Leucine, isoleucine, proline and methionine share this largely helical site with charged arginine, lysine and glutamate. The chemical problem is to cover the greasy side chains without stripping water from charges that then find no partner. The target is the flagellar biosynthesis protein FlgN from an unclassified member of the Spirochaetota, and the binder is a 112-residue nanobody. Every structure and binding effect described here comes from prediction rather than measurement.

Target sequence: MQPDLLAKRIRENLVSQKKRLEDYLKILEVEEEDILKVDADKLVSHINLEKDIIEDISSFKRILEPLEKMYDSSPYKKDESLFSLKSSLDKLTSEVKIKSNKNKEKLGVVIEKIKIDLNKVNNKNRMFGSYANSVDSKHIDIRS

Starting nanobody: EVQLVESGGGLVQAGGSLRLSCVASGIIDDSNILAWYRQPPGNERDWVATILGGSTAYADSVKGRFTVSRDNAKNTLYLQMNSLEPEDTATYYCWDYDSLIWGQGTLVTVSS

Predicted structure:
């Protein structure tokens, strides 16, 4: 009876984390498209949704630690369904981390292109100013 | 809506004992995950103990000295604190996982 309740609450926690991670992955998939479109308003909306999801997951993890401590120190046999759920969570967490990092890289590329375009305008203005001084140009053509 | 009210805090000398109570305005039962946290002065809130059904877990710093229990008929969570040390000085909060509600806290001061 007590083992069933403890396992049940751990399972509910893991399922809730899994759902939030799945939501996170869906947001990251749409975010990738919005990065390529340079849609600033939608990107801000995605960031806010991601913050809410991260807080929810942190809350679930904070509670899971004591529950697992109770479960591990109990004389009861482990429920194999919990192991399967934890394995599924680890896989989802890895997918979210990979996708999040890829999105950050893509956003970085987009921001760098914008900086390069702005530097072309600034370099044109600096060329007028530095034209009289003669400057070694070997270093400049790749700077962000 | 669940409300949680802690009581039983006070000043106690090192080596002493206190029993904290947390009365819930709503019904609690064995399926509720209830916990005690504490916030030492100038520090973040630290986990102390959790109870679910007949199962309990404790932070290493309090294991063997503190006991969490509940009386479902009184909708009350307890923390029995024995062999108190000055580092146990903190505001103690009860917490309900399902509602995410904190109590207002009760101050425990342990003097050397």
């Amino acid at each position: 009876m007590q083992p069933d309740l403890l396992a049940k609450r751990i399972r509910e926690n893991l399922v809730s984390q899994k759902k939030r991670l799945e939501d996170y992955l869906k947001i990251l998939e749409v975010e990738e498209e919005d990065i390529l479109k340079v849609d600033a308003d939608k990107l801000v909306s995605h960031i806010n949704l991601e913050k809410d999801i991260i807080e929810d997951i942190s809350s679930f993890k904070r509670i899971l630690e004591p529950l697992e401590k109770m479960y591990d120190s109990s004389p009861y046999k482990k429920d194999e369904s919990l192991f399967s759920l934890k394995s599924s969570l680890d896989k989802l967490t890895s997918e979210v981390k990979i996708k999040s990092n890829k999105n950050k890289e893509k956003l970085g590329v987009v921001i760098e292109k914008i900086k390069i375009d702005l530097n072309k305008v600034n370099n044109k203005n600096r060329m007028f100013g530095s034209y009289a001084n003669s400057v070694d140009s070997k270093h400049i053509d790749i700077r962000s | 809506e669940v409300q949680l009210v802690e009581s039983g805090g006070g000043l106690v000398q090192a080596g002493g004992s206190l029993r904290l109570s947390c009365v819930a305005s709503g019904i609690i039962d064995d399926s509720n995950i209830l916990a005690w946290y504490r916030q030492p002065p100038g520090n973040e809130r630290d986990w102390v103990a959790t109870i679910l059904g007949g199962s309990t877990a404790y932070a290493d710093s309090v294991k063997g000295r503190f006991t969490v229990s509940r009386d479902n008929a009184k909708n009350t969570l307890y923390l029995q604190m024995n062999s108190l040390e000055p580092e146990d000085t903190a505001t103690y909060y009860c917490w309900d996982y399902d509602s995410l509600i904190w109590g207002q806290g009760t101050l425990v001061t342990v003097s050397s």

Numbering runs sequentially along each chain and follows no antibody scheme. Substitutions are always in the binder, and each mutant is compared with the baseline, the best design so far.

## Mutant 1: L52Y

L52Y puts an aromatic ring in place of a CDR2 leucine. The starting design has no reliable placement on FlgN, so L52 has no assignable partners. The variant shows reduced predicted binding. Its placement is also uncertain, leaving no contacts to explain the loss, and L52 stays.

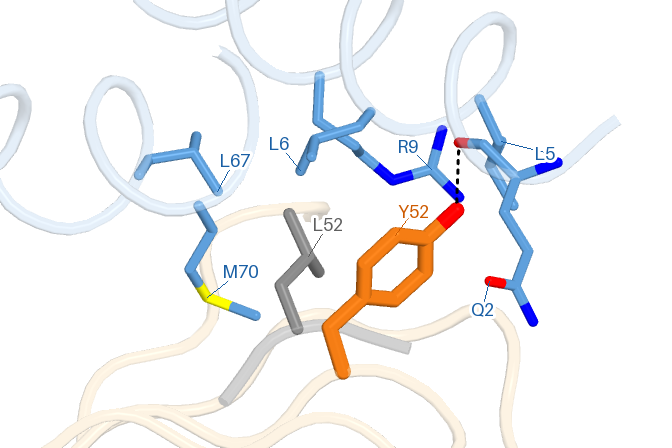
L52Y, with the old side chain in gray, the new one in orange, and target Q2, L5, L6, R9, L67 and M70 in blue. Here and below, any dashes link polar atoms that lie close in one sampled model; the text goes by what most predictions agree on, which may be fewer bonds.

## Mutant 2: S55K

S55K gives a long, positive side chain to a CDR2 position whose partners are likewise unknown. With it in place, the binder plausibly binds worse, according to the prediction. The complex remains unresolved, so the cause is unclear and the lysine is dropped.

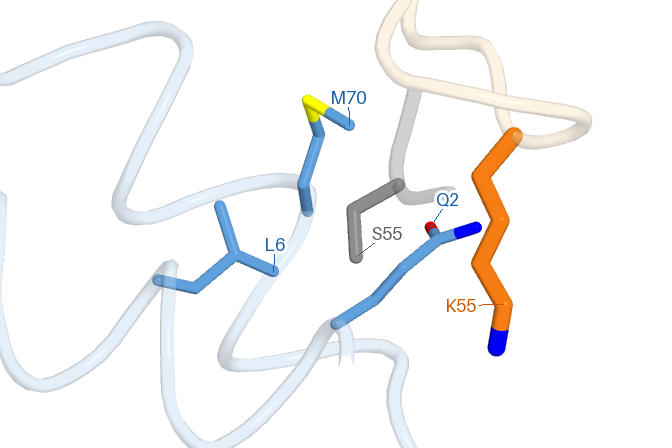
S55K, shown with target Q2, L6 and M70.

## Mutant 3: G53F

G53F replaces a flexible CDR2 glycine, also without defined contacts, with a bulky ring. The computed effect on binding is detrimental. Again there is no dependable structure to interpret, and the starting design remains the baseline.

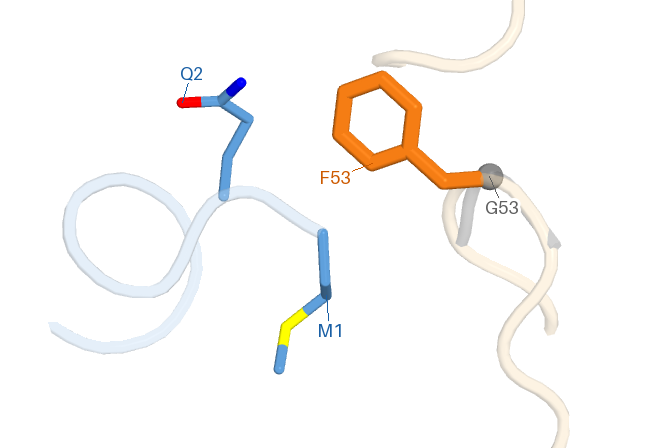
G53F near target M1 and Q2, with the old binder laid onto the new pose.

## Mutant 4: S31E+S55M

S31E+S55M replaces two serines of unknown contacts, adding an acid to CDR1 and a flexible hydrophobic chain to CDR2. The variant shows better predicted binding and becomes the baseline.

The nanobody now has a credible position on FlgN. Its E31 rests against target L5 and forms a backbone hydrogen bond to target R9, while its M55 lies against target L6 and M70. Covering these nonpolar residues may anchor the complex, but this comparison cannot divide the credit between the substitutions.

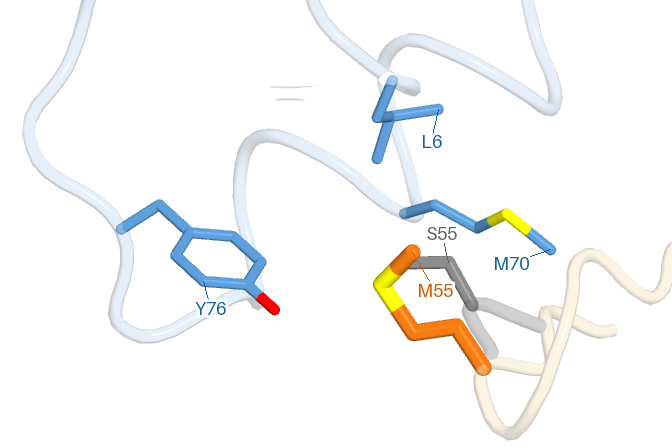
S55M, shown with target L6, M70 and Y76.

## Mutant 5: D98E

D98E lengthens by one methylene a CDR3 acid that forms a salt bridge with target R9. In predicted binding, the advantage goes to the baseline. The mutant has no trustworthy docking geometry even though its charge is unchanged, which suggests that the salt bridge depends on the shorter reach of aspartate. D98 stays.

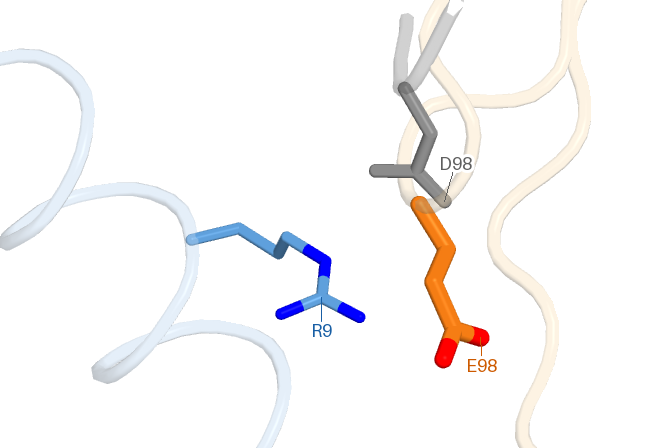
D98E beside target R9.

## Mutant 6: I33W

I33W enlarges a CDR1 residue that touches target R9 and L67. The prediction is that this probably impairs binding severely. No well-defined complex survives. A likely reason is that the rigid indole cannot fit the space isoleucine occupies, and I33 is retained.

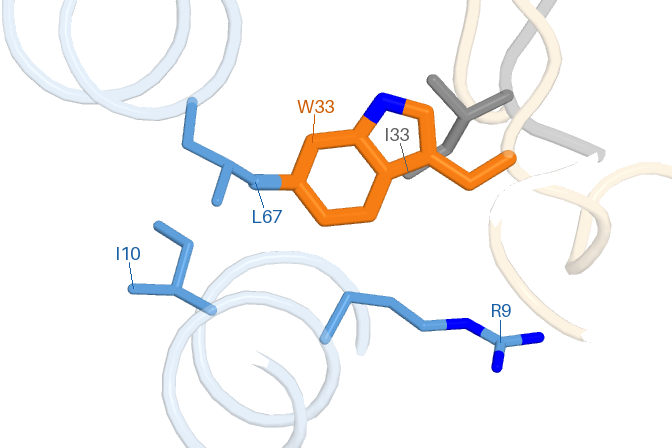
I33W, shown with target R9, I10 and L67.

## Mutant 7: T50L

T50L replaces a small, polar CDR2 residue in contact with target M70. The variant shows improved binding in the model. L50 keeps that contact and also reaches target P66 and L67. Trading a hydroxyl for a longer hydrocarbon probably covers this nonpolar patch more completely, and L50 joins the baseline.

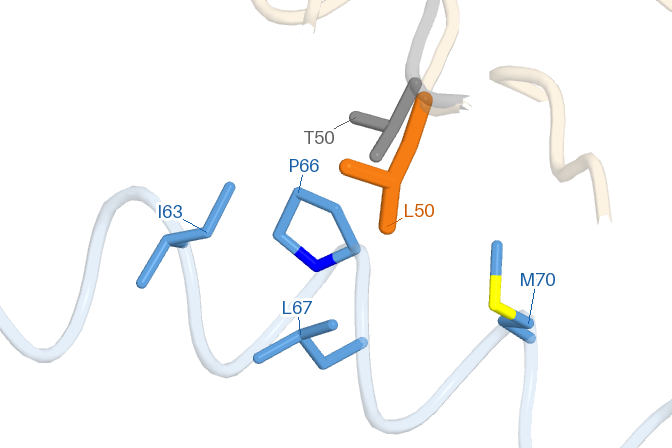
T50L, shown with target I63, P66, L67 and M70.

## Mutant 8: Y97R

Y97R exchanges a CDR3 ring that leans on target I63 for a positively charged chain. With arginine in place, the binder is expected to bind far worse. Its position on the target becomes uncertain. Lost cover for I63 and repulsion from target R9 are both plausible causes, and Y97 stays.

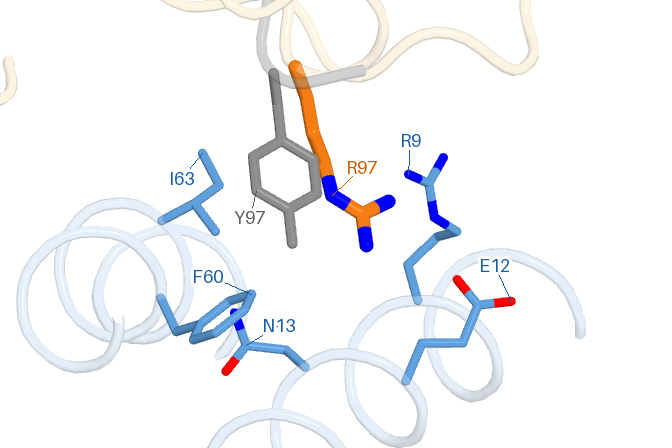
The Y97R variant laid onto the earlier design's pose, with target R9, E12, N13, F60 and I63.

## Mutant 9: L100M

L100M alters a CDR3 leucine that makes no consistent contact with FlgN. The predicted effect on binding is favorable. M100 meets target S59 and F60, perhaps because its unbranched chain can extend to a surface that leucine misses. The substitution is carried forward.

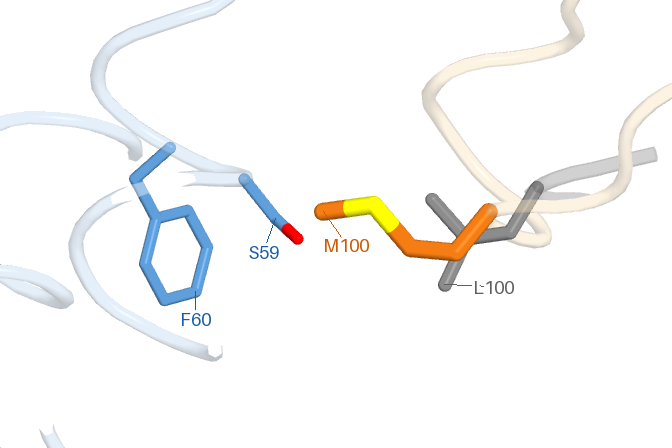
L100M beside target S59 and F60.

## Mutant 10: M55I

M55I shortens and branches the CDR2 side chain that now touches target Q2, L6 and M70. The variant shows poorer modelled binding.

I55 contacts target M1 and M70 but gives up Q2 and L6. Elsewhere, binder L50 parts from target I63, binder W95 parts from target R62, and binder Y97 loses a hydrogen bond to target N13. Hydrophobicity alone seems insufficient here, and methionine's reach may help seat the whole interface. M55 stays.

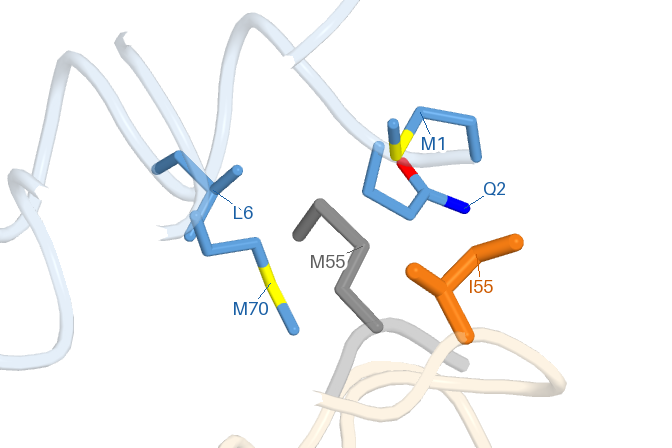
M55I, shown with target M1, Q2, L6 and M70.

## Mutant 11: L50Y

L50Y puts a phenol where the CDR2 leucine currently meets target I63, P66, L67 and M70. Predicted binding favors the baseline by a wide margin.

Y50 retains P66, L67 and M70 but loses I63. Binder I33, Y97 and M100 also lose their respective contacts with target I63, N13 and S59. The ring is probably too large for this spot and shifts the neighboring loops, so L50 is kept.

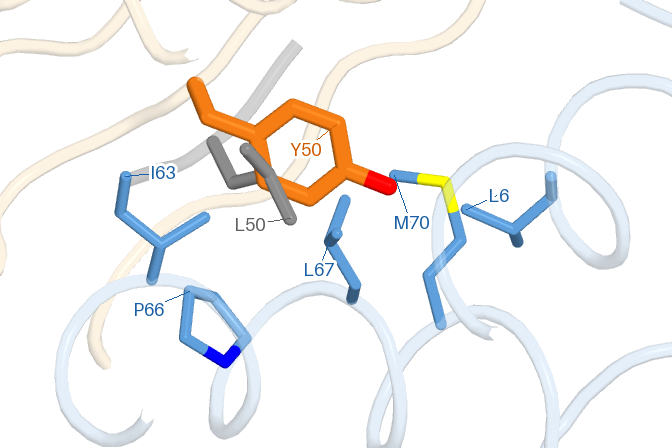
L50Y, shown with target L6, I63, P66, L67 and M70.

## Mutant 12: E31S

E31S restores the original CDR1 serine, removing a glutamate that touches target L5 and hydrogen-bonds through the backbone to target R9. As modelled, it probably makes no difference to binding.

S31 loses L5 but preserves the backbone bond, which needs no particular side chain. Glutamate thus appears dispensable in this background, pointing to S55M as the main contributor in mutant 4. The baseline keeps E31.

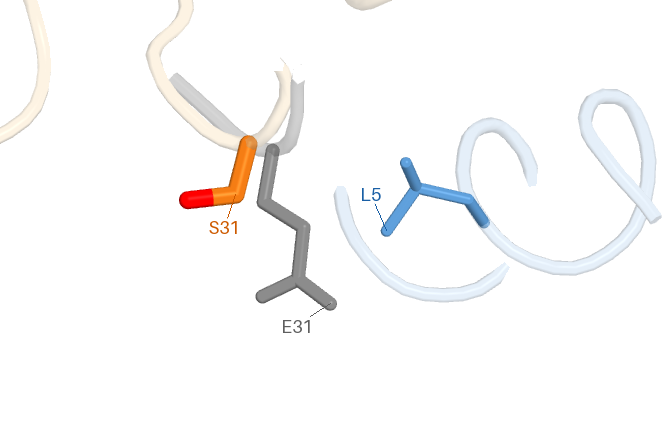
E31S beside target L5.

## Mutant 13: W95F

W95F shrinks a CDR3 aromatic that lies against target R62 and I63. The variant shows improved predicted binding and becomes the baseline.

F95 touches only I63, while target R62 gains a salt bridge with framework E44 and a backbone hydrogen bond with framework R45. Binder Y37 stops packing against R62, binder I33 exchanges target I63 for L5, and binder E31 leaves L5. The smaller ring may free the arginine to find polar partners that suit it better.

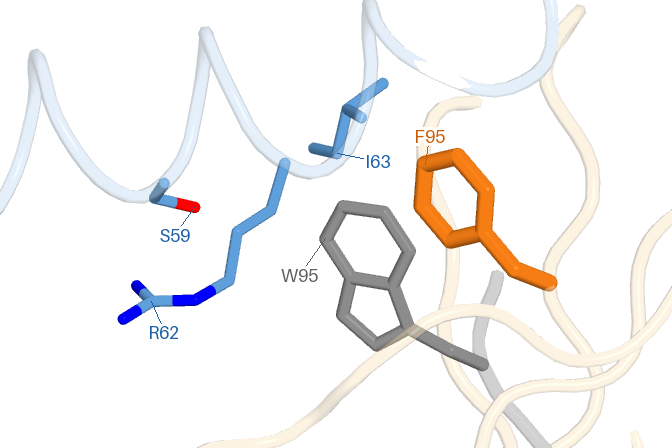
W95F, shown with target S59, R62 and I63.

## Mutant 14: L50T+Y97F

L50T+Y97F restores threonine in CDR2 and removes a hydroxyl in CDR3. In the baseline, L50 covers target P66, L67 and M70, while Y97 touches target I63 and L67 and hydrogen-bonds to the I63 backbone. With both substitutions in place, the binder is predicted to bind much worse.

T50 reaches only M70. F97 loses the hydrogen bond but contacts I63, P66 and L67. Binder Y37 regains target R62, and binder I33 loses target L5. Reduced coverage at position 50 would agree with mutant 7, although this pair alone cannot assign the blame. Neither substitution is kept.

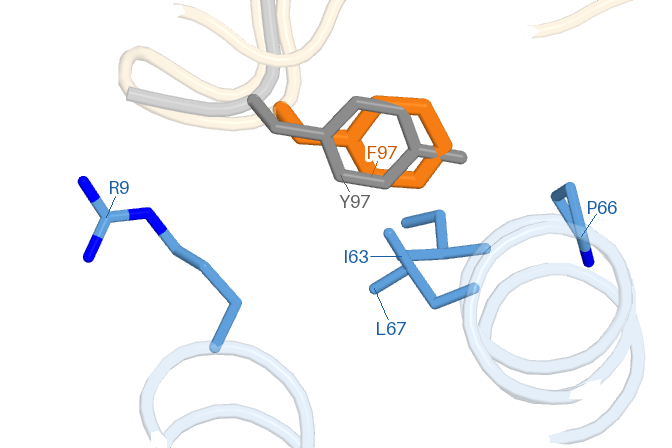
Y97F, shown with target R9, I63, P66 and L67.

## Mutant 15: L52D+Y97L

L52D+Y97L puts a charge where a CDR2 leucine touches target Q2 and L6, and removes the CDR3 ring from target I63 and L67. The computed effect on binding is strongly detrimental.

D52 contacts target M1 and M70 instead, hydrogen-bonding to the M1 backbone. L97 still touches I63 and L67, without tyrosine's hydrogen bond. Binder Y37 again picks up target R62 as binder I33 leaves target L5. The cost could come from an acid among nonpolar residues, the missing ring, or both. The baseline stands.

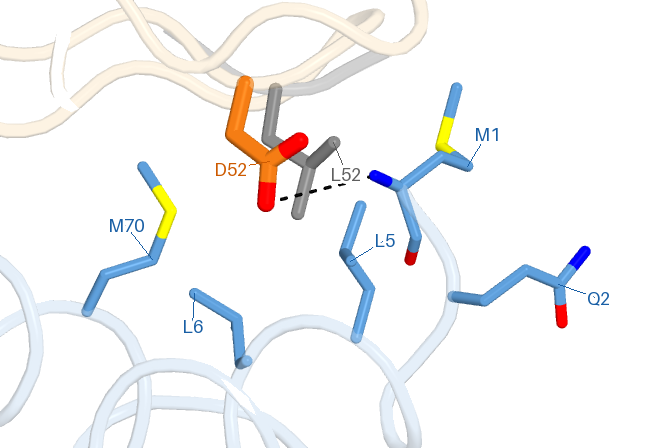
L52D, shown with target M1, Q2, L5, L6 and M70.

## Mutant 16: G53S+Y97F

G53S+Y97F changes a CDR2 glycine that only grazes target Q2 and removes the CDR3 hydroxyl bonded to the backbone of target I63. The variant shows essentially unchanged predicted binding, and the baseline is kept.

S53 finds no lasting partner, F97 keeps target I63 and L67 covered, and binder Y58 loses a backbone hydrogen bond to target K69. Unless the substitutions offset each other, the hydroxyl at position 97 matters little. That makes L50T the likelier cause of the loss in mutant 14.

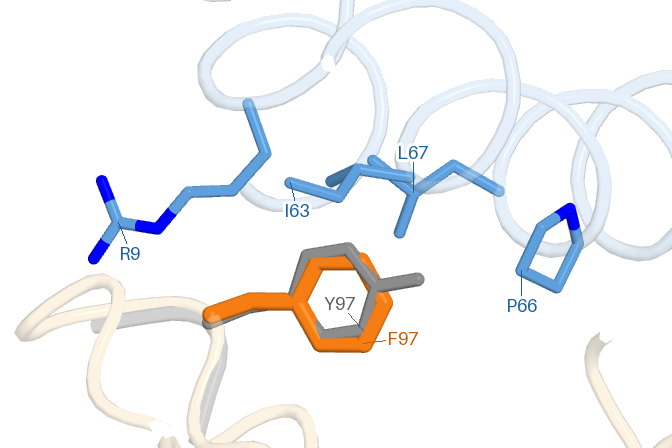
Y97F from G53S+Y97F, shown with target R9, I63, P66 and L67.

## The resulting design

The best design is mutant 13, carrying S31E+T50L+S55M+W95F+L100M. It is predicted to bind far better than the start, with moderate confidence in the modelled interface.

Final nanobody: EVQLVESGGGLVQAGGSLRLSCVASGIIDDENILAWYRQPPGNERDWVALILGGMTAYADSVKGRFTVSRDNAKNTLYLQMNSLEPEDTATYYCFDYDSMIWGQGTLVTVSS

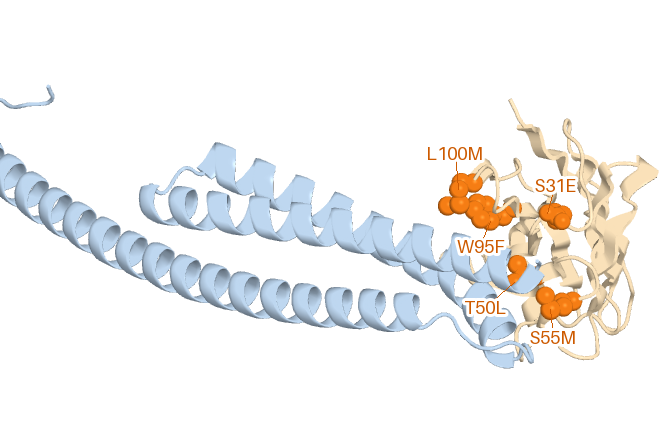
The whole final complex, with the target in pale blue, the binder in pale orange, and the side chains that differ from the start as orange spheres.

## What this site asks of a binder

The predictions favor closely fitted nonpolar cover for target I63, P66, L67 and M70, extending to L5 and L6. On the binder, that means medium aliphatic residues at 33 and 50 and a long, flexible methionine at 55, with leucine retained at 52. Around target I63, they favor phenylalanine over tryptophan at binder position 95, methionine at 100, and an aromatic ring at 97, whose hydroxyl appears optional. Position 31 accepts serine or glutamate, and 53 seems best kept small.

The surrounding charges find specific partners in the model: binder D98 pairs with target R9, binder E44 with target R62, and binder D60 with target K69. Framework W47 also hydrogen-bonds to target E65 and lies along P66 and K69. Of these binder residues only D98 is tested, and there the shorter acid is preferred.

The predictions argue against large rings at 33 and 50, a small polar residue at 50, isoleucine in place of methionine at 55, and arginine at 97. Aspartate at 52 and leucine at 97 are disfavored as a pair. Length and shape appear to matter as much as chemical class, since even conservative substitutions move predicted binding in either direction.